# A nanobody against a DUF4304 domain-containing protein

Our target was a DUF4304 domain-containing protein from the Parcubacteria group.

Target sequence: MTFRINNLNYNLTELVRRLGYRPIGYTPQNELNCVRPLGGDYPRFHIYLKEDPRIITFNIHLDQKKPSYEGTAAHAGDYESDAVKQEVEWLKKVIYESA

Starting nanobody: ELQLVESGGGLVQAGGSLTVSCAASGDISGIGRMGWSRQAPGKERELVAEISDSGLTIYADTVKGRFTISRDNAKNTLYLQMNSLKPEDTAMYYCAALQVRRGRPAVYHWGQGTQVTVSG

Structure prediction before any mutation:
Amino acid sequence: MTFRINNLNYNLTELVRRLGYRPIGYTPQNELNCVRPLGGDYPRFHIYLKEDPRIITFNIHLDQKKPSYEGTAAHAGDYESDAVKQEVEWLKKVIYESA
Amino acid sequence: ELQLVESGGGLVQAGGSLTVSCAASGDISGIGRMGWSRQAPGKERELVAEISDSGLTIYADTVKGRFTISRDNAKNTLYLQMNSLKPEDTAMYYCAALQVRRGRPAVYHWGQGTQVTVSG
């Protein structure tokens, strides 16, 4: 799921840490890669931030357990979709209230 | 400091029910999410359920339909109602809270855990 916010000259790593996310590096496309565990190692939310001068774009998904549980991407269906929608609404709320 | 104390764990027969509780005290400001995780011997810690400050809930597939997470804001207490318990639900159950603070990194807080053992 993707959403965008106005870039109010954020420090991206500081922003994501205020949201409970931990930066784990950058993608080859220069997006900040972050995770938020849901109280354990897995499942966890995964976000990518693309920073442009006016806009920050968030791309969010929920990482399932490791492949050893035979959970291919197909298991992320309606339950993961609901969880991702809820996380997006929560992130918008936290960002908006601290602005 | 925000403190989390779990209680209500114990031994229960398969098919039975149990409620575990988590009392939050101290600096309870900015709790954005609360939840339960569990860890069985020899297994990785896993999500059981999470509830947001707006009341939105997430359940692990393994407990969906059997467990209900809830919170009582007046008592600052989180609950997990566990029904139709199975031996595979045997684990240490941990309360967690994600505290969001102005101008500081958000912090996960954890309780010490409460043991749930399902016999049968």
């Amino acid at each position: 799921m993707t959403f965008r916010i106005n870039n109010l000259n954020y420090n991206l790593t500081e922003l994501v840490r205020r949201l409970g996310y931990r930066p784990i590096g950058y993608t080859p496309q220069n997006e900040l890669n972050c995770v938020r565990p849901l109280g354990g190692d897995y499942p966890r939310f995964h976000i990518y931030l693309k920073e442009d001068p006016r806009i920050i774009t968030f791309n969010i998904h929920l990482d399932q357990k490791k492949p050893s549980y035979e959970g291919t991407a197909a298991h992320a269906g309606d339950y993961e979709s609901d969880a991702v929608k809820q996380e997006v609404e929560w992130l918008k709320k936290v960002i908006y209230e601290s602005a | 400091e925000l403190q989390l104390v779990e209680s209500g764990g114990g031994l229960v027969q398969a098919g039975g029910s149990l409620t575990v509780s988590c009392a939050a005290s101290g600096d309870i400001s900015g709790i954005g999410r609360m939840g339960w995780s569990r860890q069985a011997p020899g297994k990785e810690r896993e999500l059981v359920a999470e509830i947001s400050d707006s009341g939105l809930t997430i359940y692990a597939d393994t407990v969906k339909g059997r467990f209900t997470i809830s919170r009582d804001n007046a008592k600052n207490t989180l609950y997990l109602q566990m029904n139709s318990l199975k031996p595979e639900d045997t684990a240490m159950y941990y309360c967690a809270a994600l505290q969001v603070r102005r101008g500081r990194p958000a912090v996960y807080h954890w309780g010490q855990g409460t043991q749930v053992t399902v016999s049968g």

Every structure and outcome here came from computation, and none was measured.

## CDR2, CDR3 and the target's Gln86 and Arg36

We began in the binder's CDR2 with p.Thr57Glu, numbering sequentially along each chain. Thr57 made a backbone hydrogen bond to Gln86, on a helix of the target. Predicted affinity hardly moved, so the starting sequence remained our working design, the best so far and the basis for the next candidate. Glutamate made the same bond, presumably because a backbone contact depends little on the side chain.

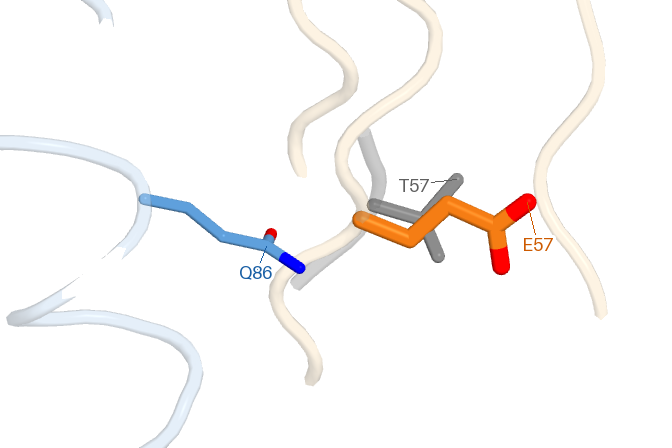
The replacement p.Thr57Glu beside target Gln86, with the old side chain in gray, the new one in orange and the target in blue. Only one of the repeated predictions is pictured each time, with dashes for its possible hydrogen bonds; only those that persist from model to model count as bonds in the text.

Next came p.Leu98Gly, in CDR3, where leucine rested against the target's Gly20 and Trp90. The modelled interface deteriorated. The calculation could not place this candidate reliably, so we had no new contacts to inspect. Glycine has no side chain, and it may have left a hollow beside the tryptophan while also loosening the loop.

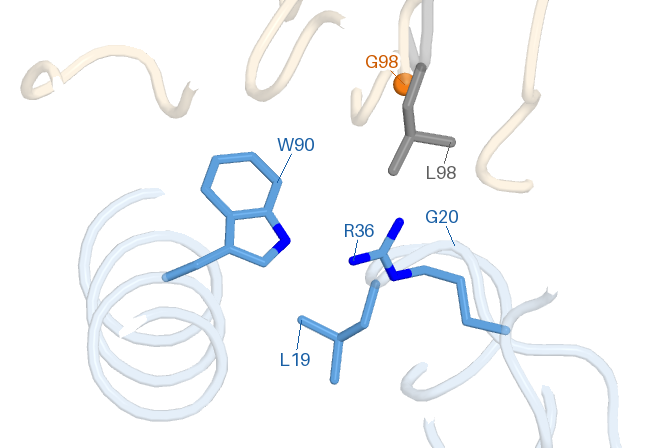
The site of p.Leu98Gly, with target Leu19, Gly20, Arg36 and Trp90.

With p.Glu50Gln, a CDR2 residue that formed a salt bridge with target Arg36 lost its charge. The candidate ranked about level with the working design and was not kept. Glutamine only grazed the target's Arg36 and Leu38, while elsewhere binder Arg102 came to lie against target Ser98. Either the salt bridge was worth little or the new contact made up for it.

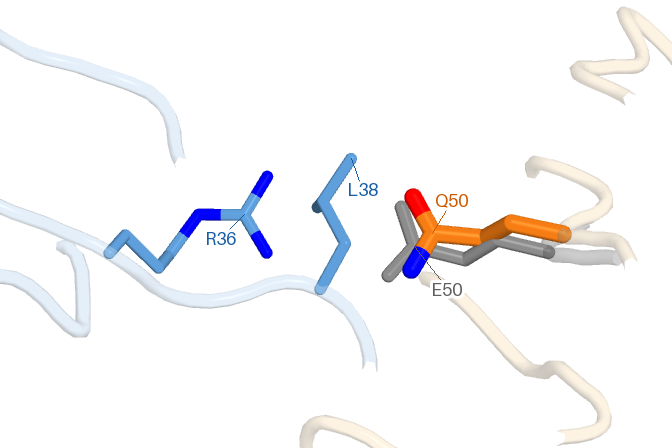
The replacement p.Glu50Gln near target Arg36 and Leu38.

Back in CDR3, p.Arg104Ser shortened a residue that just brushed the target's Arg18. The calculation showed no real preference, and arginine stayed. Serine's contact with Arg18 was equally faint, which suggested a position on the fringe of the interface.

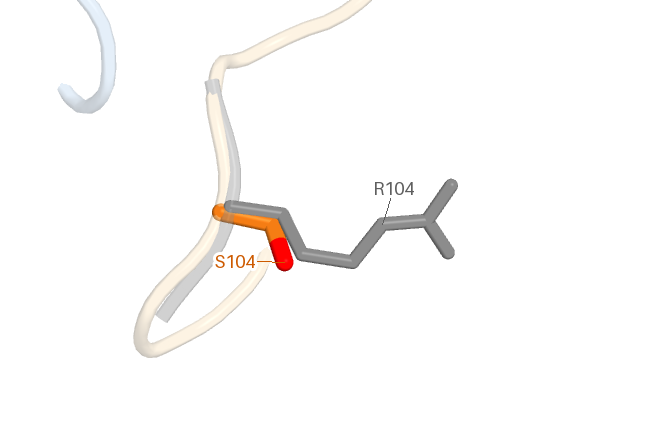
The replacement p.Arg104Ser, with no target residue near enough to be drawn.

## Around the target's Glu87 and Trp90

That brought us to CDR1 and p.Arg33Lys. The binder's arginine formed a salt bridge with target Glu87 and leaned on Trp90, but it also sat near the target's positively charged Arg36. Predicted affinity increased greatly, and this candidate became the working design. Lysine had the same partners, Arg36 included. Elsewhere, binder Tyr108 lost its hydrogen bond to the backbone of target Pro37, and binder Trp110 lost touch with target Gly39. The contacts therefore did not explain the gain, although lysine's compact charged tip may have fitted this spot more easily than arginine's broad guanidinium group.

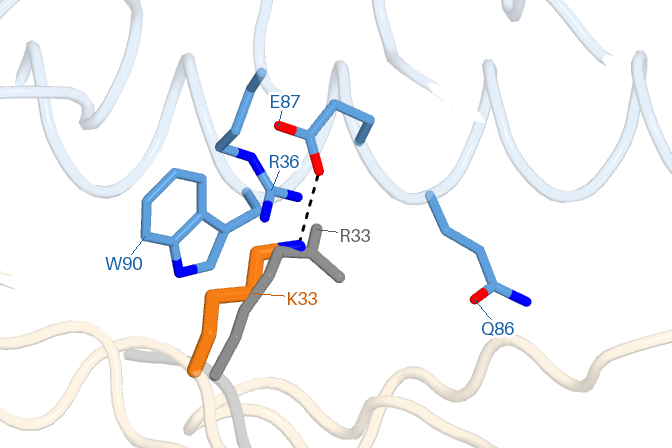
The replacement p.Arg33Lys among target Arg36, Gln86, Glu87 and Trp90.

On that background came p.Leu98Thr, again at the leucine lying against target Gly20 and Trp90. The calculation strongly disfavored it and gave no trustworthy arrangement of the complex. Threonine is shorter than leucine, polar, and branched close to the backbone. Taken with the glycine result, this suggested that the site needed leucine's nonpolar reach.

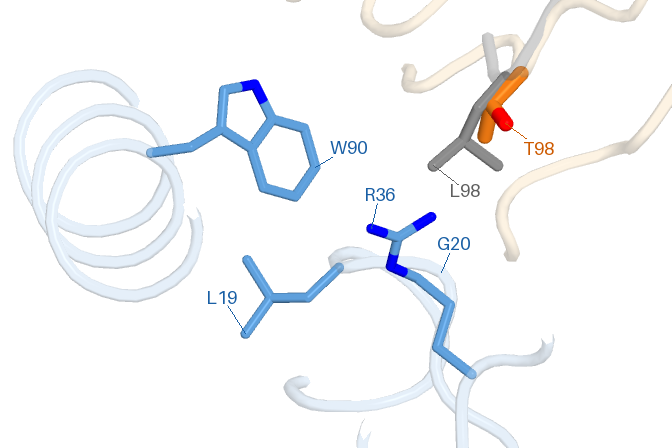
The site of p.Leu98Thr, with target Leu19, Gly20, Arg36 and Trp90.

The replacement p.Lys33Ile put a hydrophobic residue where lysine paired with target Glu87 and touched Trp90, close to Arg36. This candidate ranked far worse. Isoleucine still touched Trp90, but the salt bridge was gone, as were binder Gly32's backbone hydrogen bond to Trp90 and binder Pro105's contact with target Arg17. Removing the like charge near Arg36 apparently could not repay those losses.

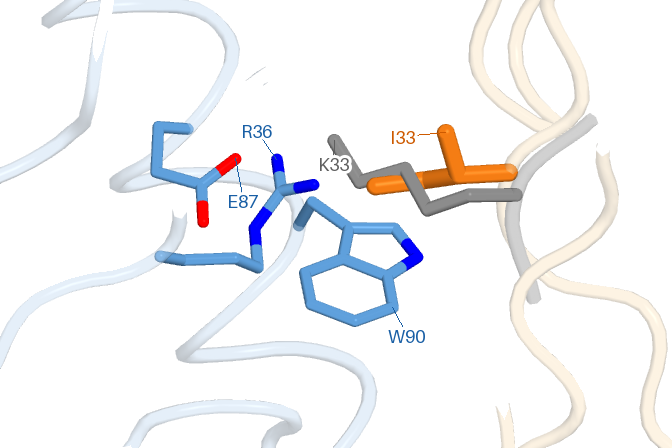
The replacement p.Lys33Ile beside target Arg36, Glu87 and Trp90.

## The CDR3 loop and the target's Arg36 strand

We returned to the arginine that skimmed target Arg18, this time with p.Arg104Leu. Predicted affinity was essentially unchanged, and the working design stood. Leucine, too, scarcely reached Arg18. Since charged, small polar and hydrophobic residues all fared alike, this side chain probably contributed little.

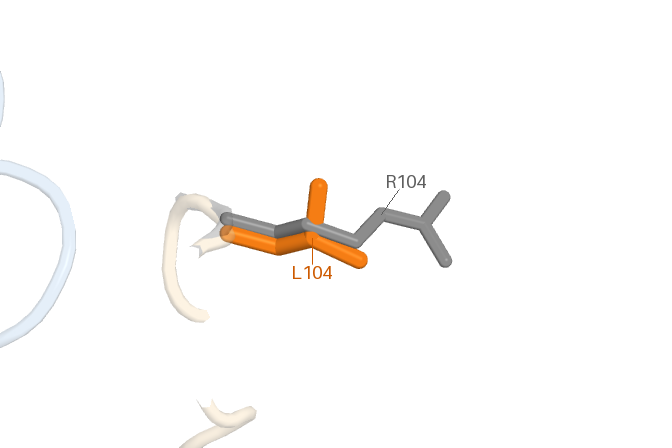
The replacement p.Arg104Leu, with no target residue within drawing range.

Further along CDR3, p.Tyr108Asp exchanged a tyrosine that was hydrogen-bonded to target Arg36. Predicted affinity decreased. Aspartate found no lasting partner, and binder Pro105 came away from target Arg17. You might have expected an acid to suit a nearby arginine, but aspartate was probably too short to span the distance that tyrosine had covered.

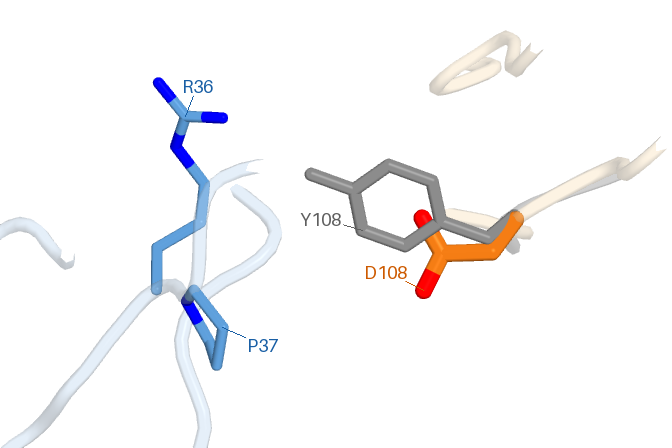
The replacement p.Tyr108Asp, with target Arg36 and Pro37.

Then p.Glu50Arg reversed the charge of the CDR2 glutamate, which paired with target Arg36 while lying near the like charge of target Glu87. The modelled interface deteriorated severely, and no dependable binding geometry emerged. Neutral glutamine had been tolerated here, so the lost salt bridge alone was an unlikely cause. More plausibly, a long, positive side chain crowded and repelled Arg36.

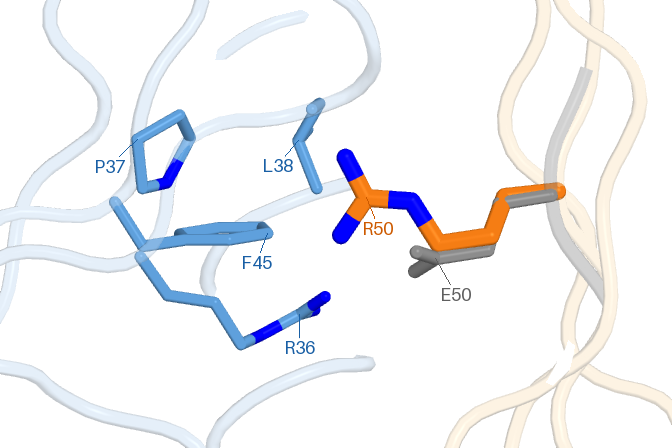
The p.Glu50Arg candidate laid onto the earlier design's pose, with target Arg36, Pro37, Leu38 and Phe45.

In p.Arg101Pro, the outgoing CDR3 arginine had no consistent contact with the target. The candidate ranked worse. Proline had none either, so the contacts offered no explanation. Its ring restricts the backbone, and it may have altered a loop that carried interface residues on either side.

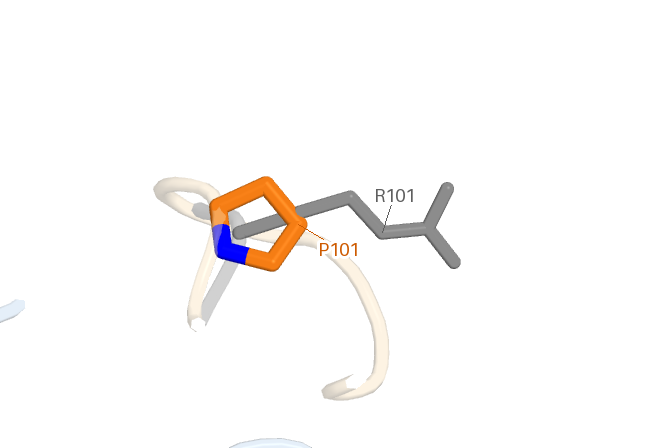
The replacement p.Arg101Pro, with no target residue close enough to show.

## Along the target's helix from Asp82 to Val94

One position back, p.Val100Leu lengthened a side chain that sat against target Trp90. The modelled interface improved, and the replacement joined Lys33 in the working design. Leucine held on to Trp90 and also reached target Val94, a helical turn further on, while binder Leu56 gained a contact with target Glu89. The extra carbon probably let it cover more of the helix's nonpolar face.

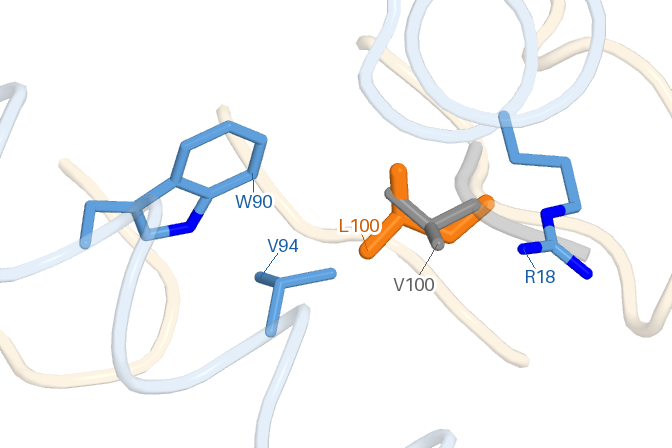
The replacement p.Val100Leu, with target Arg18, Trp90 and Val94.

With Leu100 in place, p.Lys33Arg changed the lysine that bridged to target Glu87 and lay on Trp90, near Arg36. Predicted affinity decreased sharply. Arginine kept those partners, but binder Asp53 lost a hydrogen bond to target Trp90, and binder Leu56 parted from target Glu89. The bulkier group may have nudged the neighbouring CDR2 out of position.

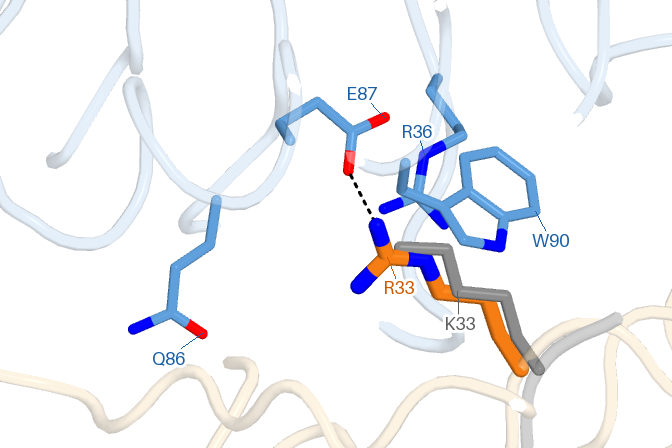
The replacement p.Lys33Arg among target Arg36, Gln86, Glu87 and Trp90.

In CDR2 itself, p.Leu56Tyr put an aromatic ring where leucine touched target Gln86 and Glu89. The calculation favored this candidate, and it became the working design. Tyrosine lay across the target's Asp82, Ala83 and Gln86 and made a hydrogen bond to the backbone of Ala83. Binder Ser52 gave up a contact with target Trp90, and binder Thr57 its backbone bond to Gln86. A broad ring with a polar tip seemed to be worth that price.

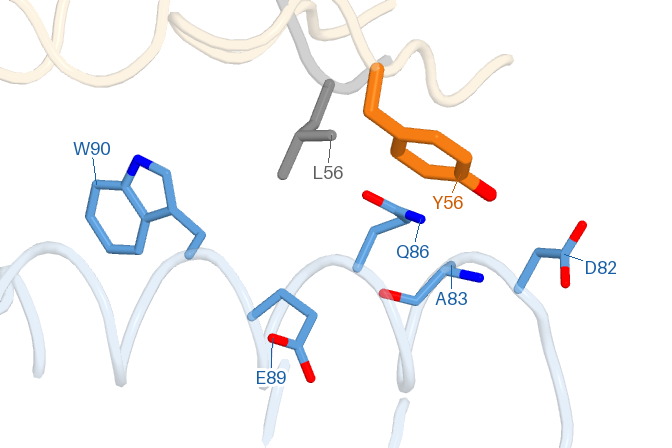
The replacement p.Leu56Tyr along target Asp82, Ala83, Gln86, Glu89 and Trp90.

At the same position, p.Tyr56Arg exchanged that ring, with its hold on target Asp82, Ala83 and Gln86, for a flexible, positive chain. The result ranked worse. Arginine touched only Gln86 and formed no salt bridge with the acidic residues nearby. As with leucine, the likely shortfall was the lack of tyrosine's flat surface and its bond to the target's backbone.

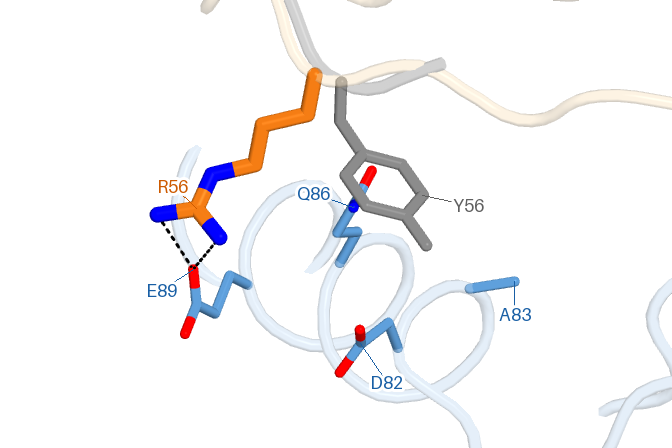
The replacement p.Tyr56Arg, with target Asp82, Ala83, Gln86 and Glu89.

## CDR1 between the target's Arg36 and Glu87

The replacement p.Lys33Gln made position 33 polar but neutral. By now the lysine pressed against both Arg36 and Trp90 of the target, alongside its salt bridge to Glu87. This candidate was heavily disfavored by the calculation. Glutamine retained only the contact with Trp90, and that tryptophan lost its hydrogen bonds to the binder's Gly32 backbone and Asp53. Like isoleucine, glutamine probably suffered for lacking a charge to offer Glu87.

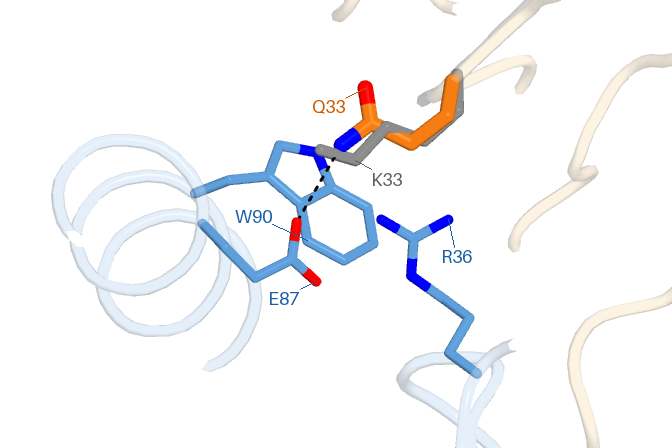
The replacement p.Lys33Gln beside target Arg36, Glu87 and Trp90.

Then p.Lys33Arg came up in the design carrying Tyr56, where lysine had the same target neighbours, Arg36, Glu87 and Trp90. The modelled interface deteriorated markedly. Arginine reproduced the contacts, salt bridge and all, and this time nothing was lost elsewhere, so the contacts left the result unexplained. Lysine had now ranked far above arginine in three backgrounds, which pointed more to the side chain's own size or shape than to any particular shift in CDR2.

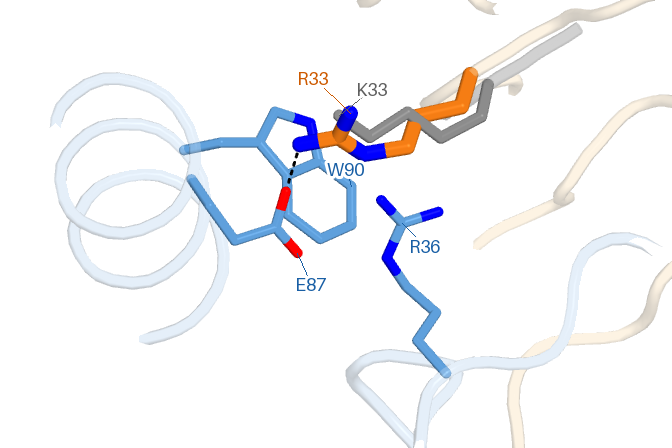
The replacement p.Lys33Arg, with target Arg36, Glu87 and Trp90.

## The interface as a whole

The best design overall was p.Arg33Lys + p.Leu56Tyr + p.Val100Leu. It ranked far better than the start, and its interface was predicted with confidence.

Final nanobody: ELQLVESGGGLVQAGGSLTVSCAASGDISGIGKMGWSRQAPGKERELVAEISDSGYTIYADTVKGRFTISRDNAKNTLYLQMNSLKPEDTAMYYCAALQLRRGRPAVYHWGQGTQVTVSG

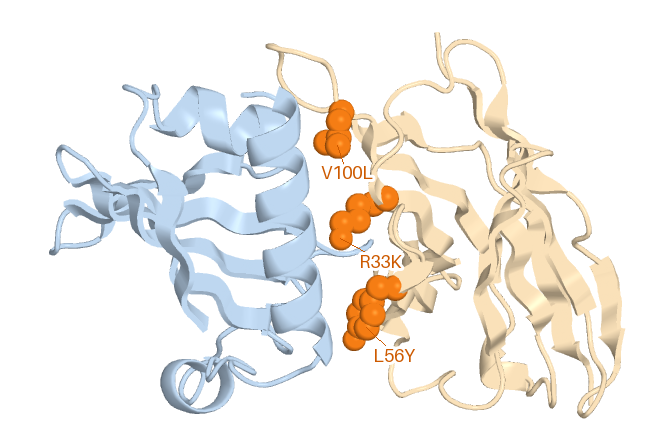
The whole final complex, with the target in pale blue, the binder in pale orange and the side chains of p.Arg33Lys + p.Leu56Tyr + p.Val100Leu as orange spheres.

So what did this target want from a binder? The predictions favored one that surrounded the target's Trp90. That meant leucine at binder position 98, also touching target Gly20, and leucine at 100, long enough to reach target Val94. At 33 they favored lysine specifically, lying on Trp90 and pairing with target Glu87. At 56 they preferred tyrosine, whose ring and hydrogen bond engaged the same helix around Ala83, and at 108 a tyrosine that could reach target Arg36.

Other contacts supported the model but were never varied. Binder Gly32 and Asp53 were hydrogen-bonded to Trp90, and Asp53 also paired with target Lys93. Binder Leu47 and Ile58 covered the nonpolar patch around target Leu38, while binder Pro105 and the backbone of Ala106 held target Arg17.

The predictions tolerated the replacements tried at binder positions 57 and 104, and either glutamate or glutamine at 50. They argued against arginine at 33, 50 or 56, an uncharged residue at 33, a small or polar one at 98, a short acid at 108, and proline at 101.